Mutating a minibinder against an Actinomycetota peptidase

Target peptidase: MIAITGAGEYLDTIRPYDKVLLDKLDQEPYVLSFPTAAGLESEERIQYWLNLADEHFDKLGVQHKSIKALNVTDYDKPETIAEIEKANFIYFSGGNPNHLYETLSNSLALEKILAIHNNGGILAGCSAGAMIMGEKMNKGKGFGFFKNSMVLPHWNEVLYKAILTSSKQIHKSKYKILGLEMNTYLVLNGDKLEIIGDQQVHIMHKKDEQSFKNGDILELSVLDF

Starting minibinder: MKEELKEAVKKALELADERGYLGESSIKKLKNGDIDELYEKIKNSKDLEEAVAKINLFFDFDIDNPDYVRDALKLFVKPVKEILKEYEKENN

Every structure here, and every gain, loss or tie, is a computational estimate rather than a measurement.

Round 1. D64S/P66E was strongly disfavored by the calculation relative to the parent, the best design so far, which was kept. The binder's loop residue D64 had hydrogen-bonded to target N98 and the backbone of N138 and K139, while P66, in helix 5, lay against target M131, P153 and H154. The variant could not be placed reliably. Serine may have been too short, or glutamate too polar for the proline's site.

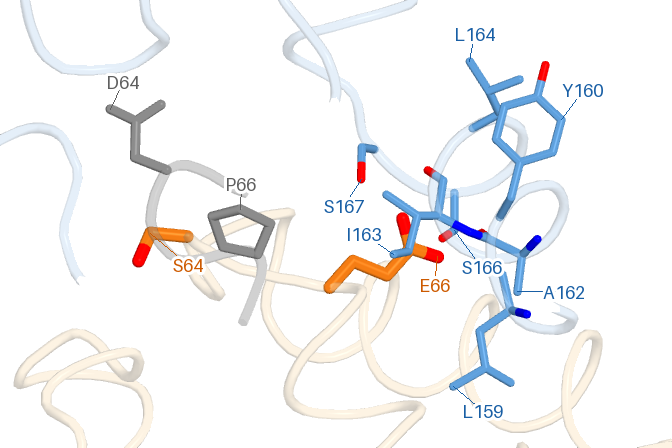
D64S/P66E laid onto the parent's pose near target L159, Y160 and I163, with old side chains gray, new ones orange and target residues blue. Here and below, any dashes link polar atoms that lie close in one sampled model; the text goes by what most predictions agree on, which may be fewer bonds.

Round 2. The calculation also strongly disfavored R19Y/D64L. Tyrosine removed a helix 1 charge that had sat near the like-charged target R45, but leucine could not make the side-chain hydrogen bonds of binder D64. No dependable binding mode emerged, so the loop's polar contacts may have mattered more than any relief from repulsion.

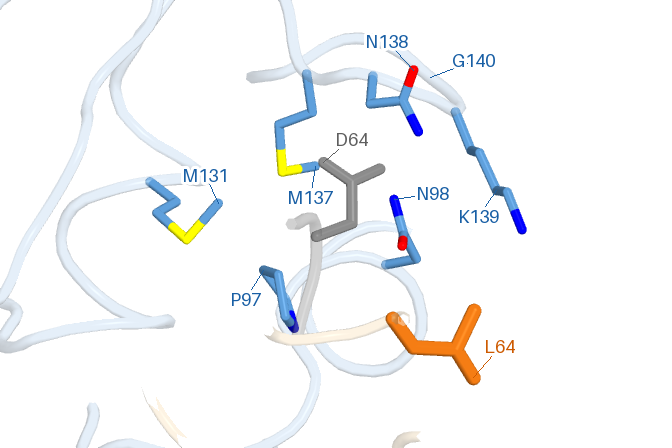
D64L superposed on the parent's pose, near target N98, N138 and K139.

Round 3. N56D/D64R/P66K was plainly disfavored, though by less. Binder N56, in helix 4, had hydrogen-bonded to target S166, and aspartate lacks its donor group. The other mutations put long, positive side chains in place of an acid and a compact ring near target K139 and M131, respectively. The pose was uncertain, and the contacts did not explain the smaller penalty.

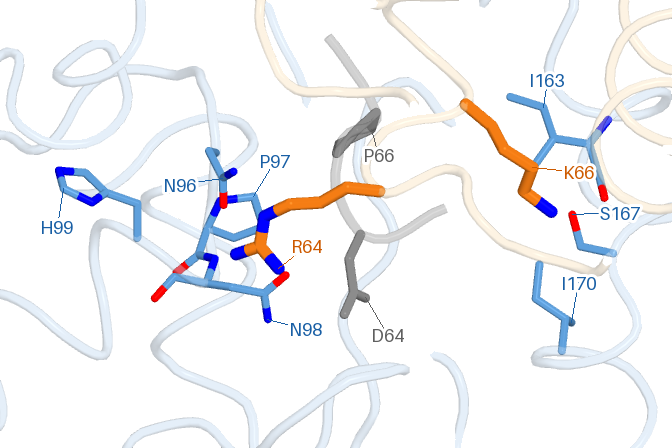
D64R/P66K overlaid on the parent's pose, with target N96, N98 and I163.

Round 4. L22H/A53R/K74H was neither favored nor disfavored, and the parent stayed. On the binder, L22 and K74 had only grazed the target, and histidines did no more. Arginine at 53, in helix 4, leaned on target S166 where alanine had met A162, while binder I63 lost touch with target Q169. Position 53 evidently had room for a long, flexible side chain.

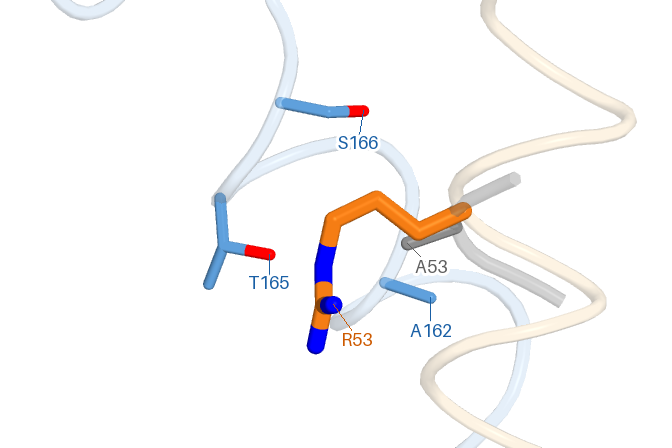
A53R beside target A162, T165 and S166.

Round 5. L48A/V69T left the calculation essentially unchanged and was not kept. Binder L48, in helix 4, had no lasting contact to lose. V69, in helix 5, had merely brushed target I163, and the similarly shaped but more polar threonine gave that up. Both seemed peripheral in this parent.

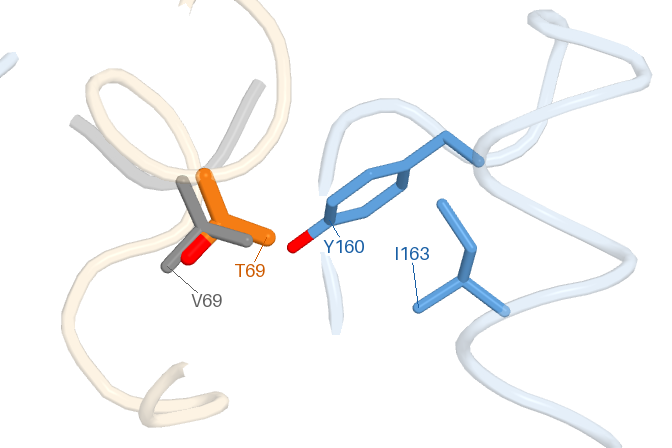
V69T with target Y160 and I163.

Round 6. L57E/F58L was strongly favored by the calculation and became the parent. Neither new helix 4 residue held a steady contact with the target, and the old leucine's packing on target S166 disappeared. The gains lay elsewhere: binder E49 met target V158, V52 moved from target L159 to I163, and N56 hydrogen-bonded to the backbone of I163. Binder R19 no longer sat near target R45, although P66 lost target H154. The pair probably helped indirectly, by reseating the helix.

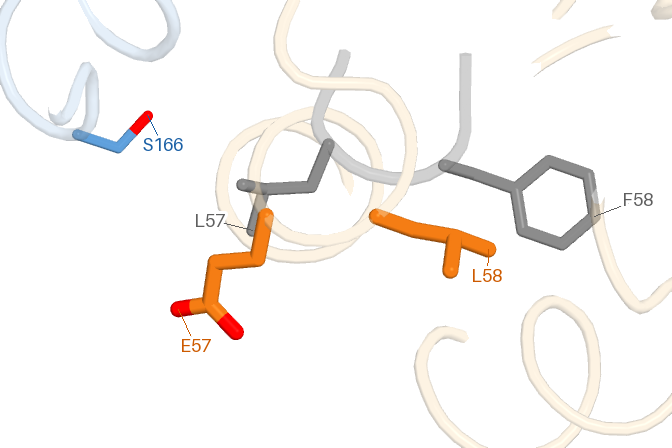
L57E/F58L near target S166.

Round 7. With L48Y/A53D/D67E, the design was heavily disfavored. In the new parent, binder L48 rested on target L159, A53 skimmed A162 and S166, and D67, in helix 5, hydrogen-bonded to the backbone of target G95 close to the acidic E41. The variant had no trustworthy pose. Glutamate kept the unfavorable charge while possibly overshooting the hydrogen bond, but the bulkier tyrosine or added aspartate could also have contributed.

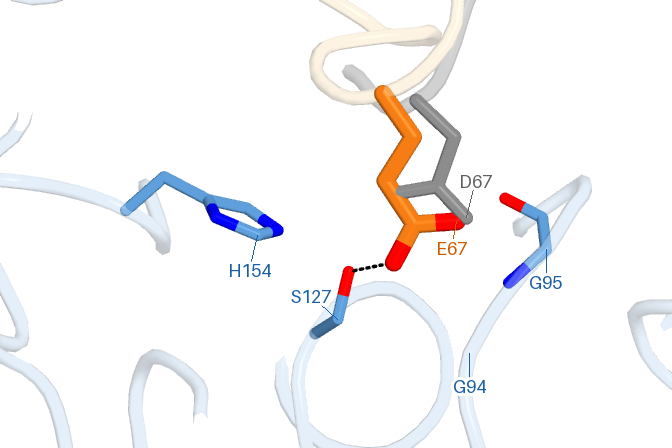
D67E among target G95, S127 and H154.

Round 8. Y87K/N91K was sharply disfavored by the calculation. Both positions lie near the binder's C-terminus in helix 5, and neither made steady contact with the target before or after. The contacts did not explain the result, though losing the tyrosine might have disturbed the binder's own packing.

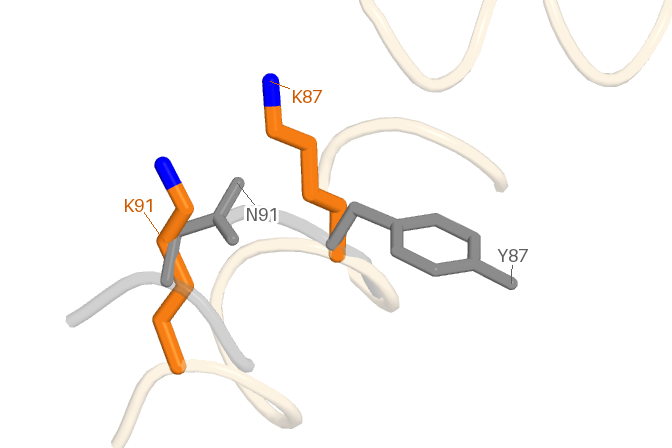
Y87K/N91K, with the old binder laid onto the new pose and no target residue near enough to draw.

Round 9. The calculation strongly favored L15E/G23S/D60P, and all three mutations were carried into the new parent. None of the new residues engaged the target steadily, and the binder's loop residue D60 had only grazed target Q169. Nearby, however, binder N56 gained a hydrogen bond to target S167, I63 packed against that serine, and D64 gained a hydrogen bond to target N138. Binder D62 lost its hydrogen bond to N138 and its packing on target K139, and the F61 backbone released target Q169. Proline restricts backbone motion and may have reshaped the loop, but its effect was not separated from those in helix 1 and the loop after it.

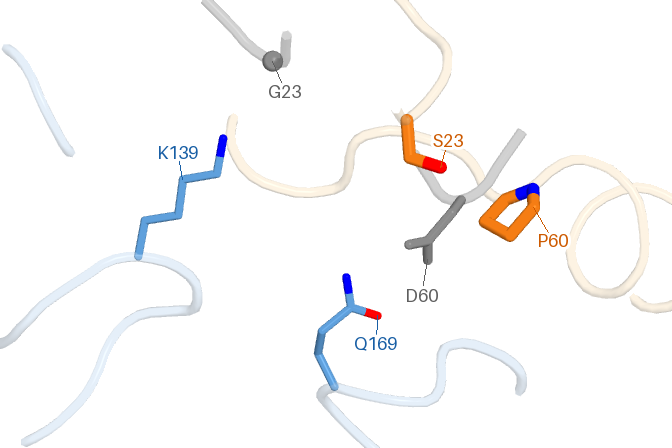
D60P and G23S, shown with target K139 and Q169.

Round 10. E49D/I63Y/L73Y was disfavored by a wide margin. The binder's loop residue I63 had nestled among target N138, L164, S167, Q169 and I170, while L73, in helix 5, covered target L159 and I163. Tyrosines may have been too large for these sites, and aspartate shortened the side chain with which binder E49 had reached target V158. The model settled on no convincing complex.

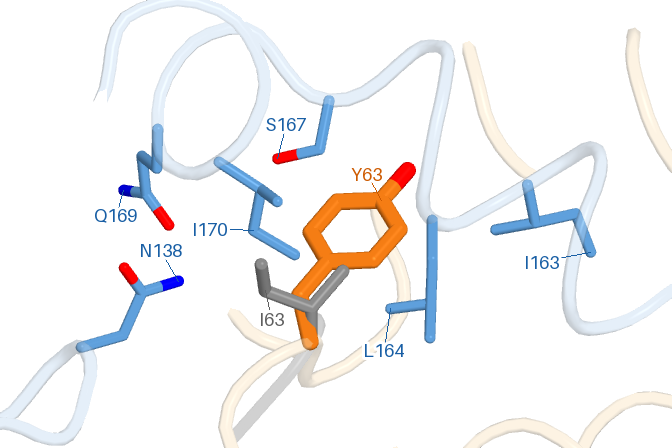
I63Y surrounded by target N138, L164, S167, Q169 and I170.

Round 11. D64E/R70G/L73E was strongly disfavored too. Binder D64 had hydrogen-bonded to target N138 and formed a salt bridge with K139, and glutamate preserved the charge but changed the reach. Glycine, a poor helix former, removed the side chain with which binder R70 had paired with target E157 and lain along H154 and Y160. L73E put a charge where leucine had met the greasy target L159 and I163. Any of these could explain why the pose became unreliable.

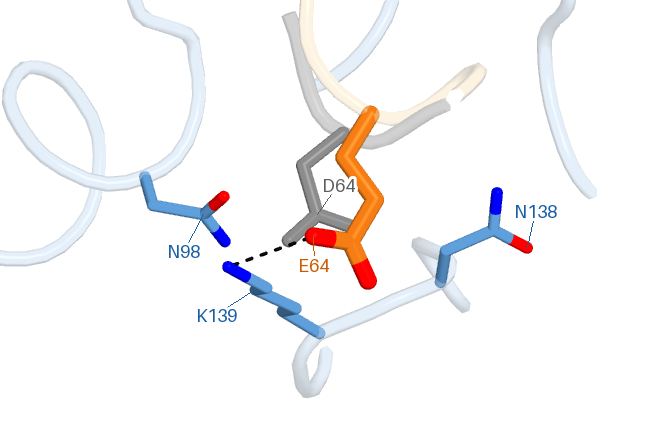
D64E next to target N98, N138 and K139.

Round 12. For A53N/D64P/L73T, the calculation again came out heavily against the variant. Binder A53 had contributed little contact, but proline could not reproduce the bonds from D64 to target N138 and K139, and threonine offered less nonpolar surface to target L159 and I163. These were plausible causes, although no pose was firm enough to check them.

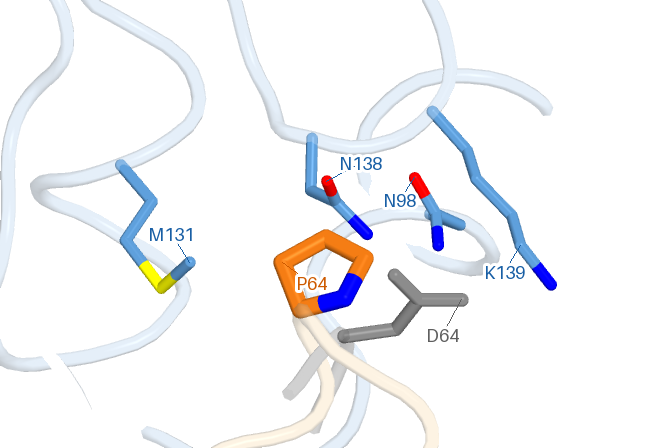
D64P placed on the parent's pose, near target N98, N138 and K139.

Round 13. N56F/V69I/E86N was strongly disfavored. Phenylalanine still packed on target I163 and touched S167, but forfeited the asparagine's hydrogen bonds to S166, S167 and the I163 backbone. Isoleucine at binder position 69 kept target Y160 but lost I163, and position 86 stayed off the interface. Binder F61 also left target I163, and I63 left S167 and I170. New polar links from binder D62 to target K139 and R70 to H154 apparently could not compensate for this loosening.

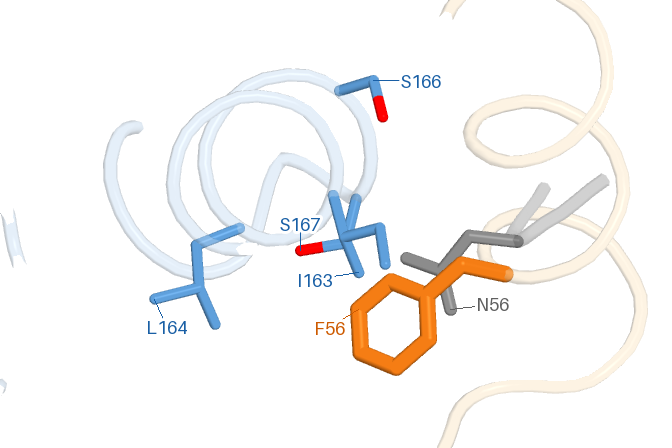
N56F against target I163, S166 and S167.

Round 14. The calculation strongly disfavored L48M/A53D/N56F as well. Methionine replaced the leucine lying on target L159, aspartate brought a charge beside target A162, and phenylalanine again removed the hydrogen-bonding amide of binder N56. The variant's position on the target was unresolved. Sharing N56F with the previous round cast suspicion on that mutation without isolating it.

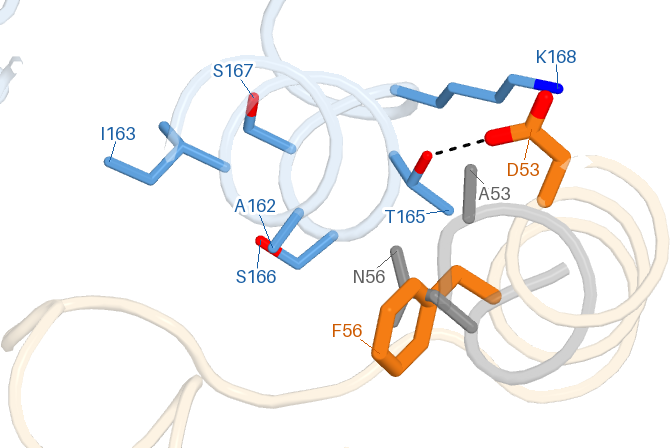
N56F and A53D near target A162, I163, S166 and S167.

Round 15. L48I/F61L/N65K was disfavored by a large margin. Binder I48 and L61 still met target L159 and I163, respectively, and the loop lysine packed on target N96, which asparagine had only brushed. Next door, binder D64 shifted toward target M137 and the N138 backbone, losing its earlier hydrogen bond to N138 and its salt bridge with K139. Even conservative replacements and an added contact could thus accompany a predicted loss, perhaps through a displaced loop.

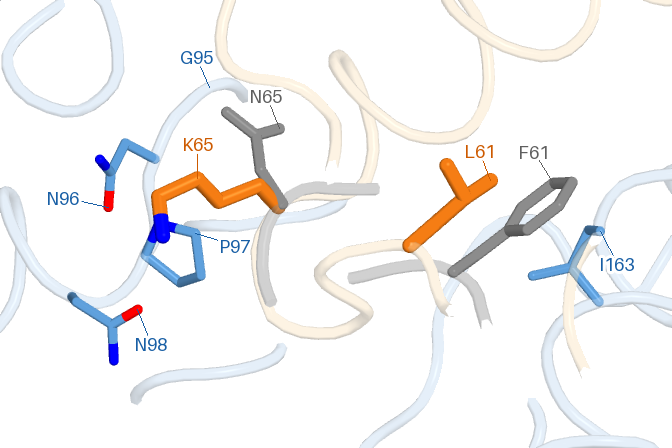
N65K and F61L with target N96, P97 and I163.

Round 16. L48R/F61Y/P66Q was strongly disfavored by the calculation, leaving the parent in place. Binder L48 had rested on target L159, F61 on I163, and P66 among P97, M131, P153 and Y160. Each mutation brought a polar or charged group to a largely nonpolar contact, and glutamine also removed the proline's rigidity. That mismatch may explain why no credible pose was found.

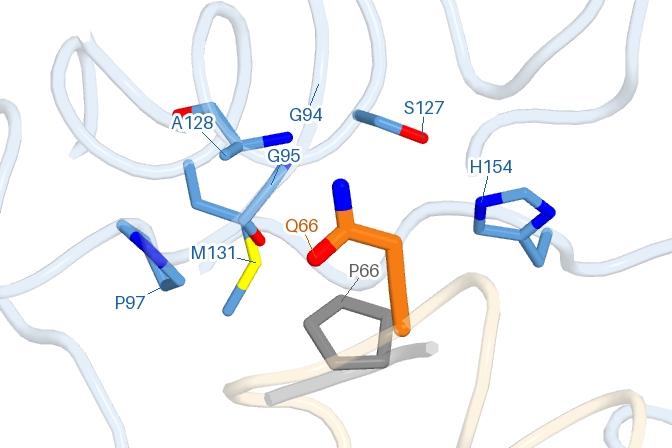
P66Q near target P97, M131 and H154.

The best design came from round 9 and carried L15E/G23S/L57E/F58L/D60P. The calculation strongly favored it over the start and modelled its interface with confidence.

Final minibinder: MKEELKEAVKKALEEADERGYLSESSIKKLKNGDIDELYEKIKNSKDLEEAVAKINELFPFDIDNPDYVRDALKLFVKPVKEILKEYEKENN

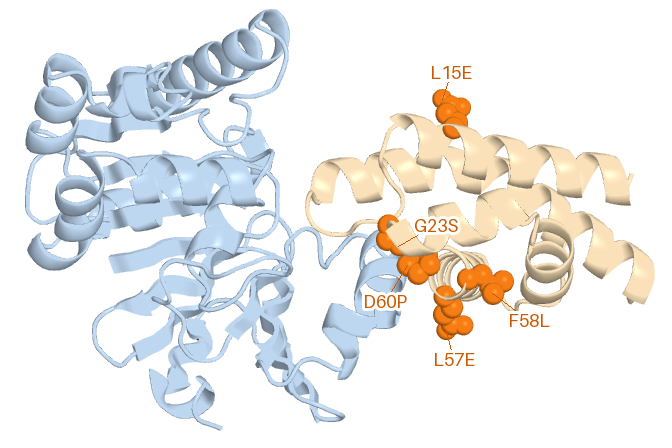
The final complex, with the target pale blue, the binder pale orange and side chains that differ from the start as orange spheres.

For this target, the predictions favored nonpolar side chains of matching shape: binder L48, V52, F61, V69 and L73 over target L159, Y160 and I163, I63 beside L164 and I170, and P66 against P97 and M131. They also favored retaining polar anchors, with an amide at binder 56 for target S166, S167 and the I163 backbone, a short acid at 64 for N138 and K139, and arginine at 70 for E157. The calculation disfavored variants that added bulk or charge to the nonpolar sites or replaced the anchors, though mutations always came in groups, so individual preferences remain inferences. Both predicted gains left these residues intact and came from positions that ended up without steady target contact, apparently by adjusting how the existing interface sat.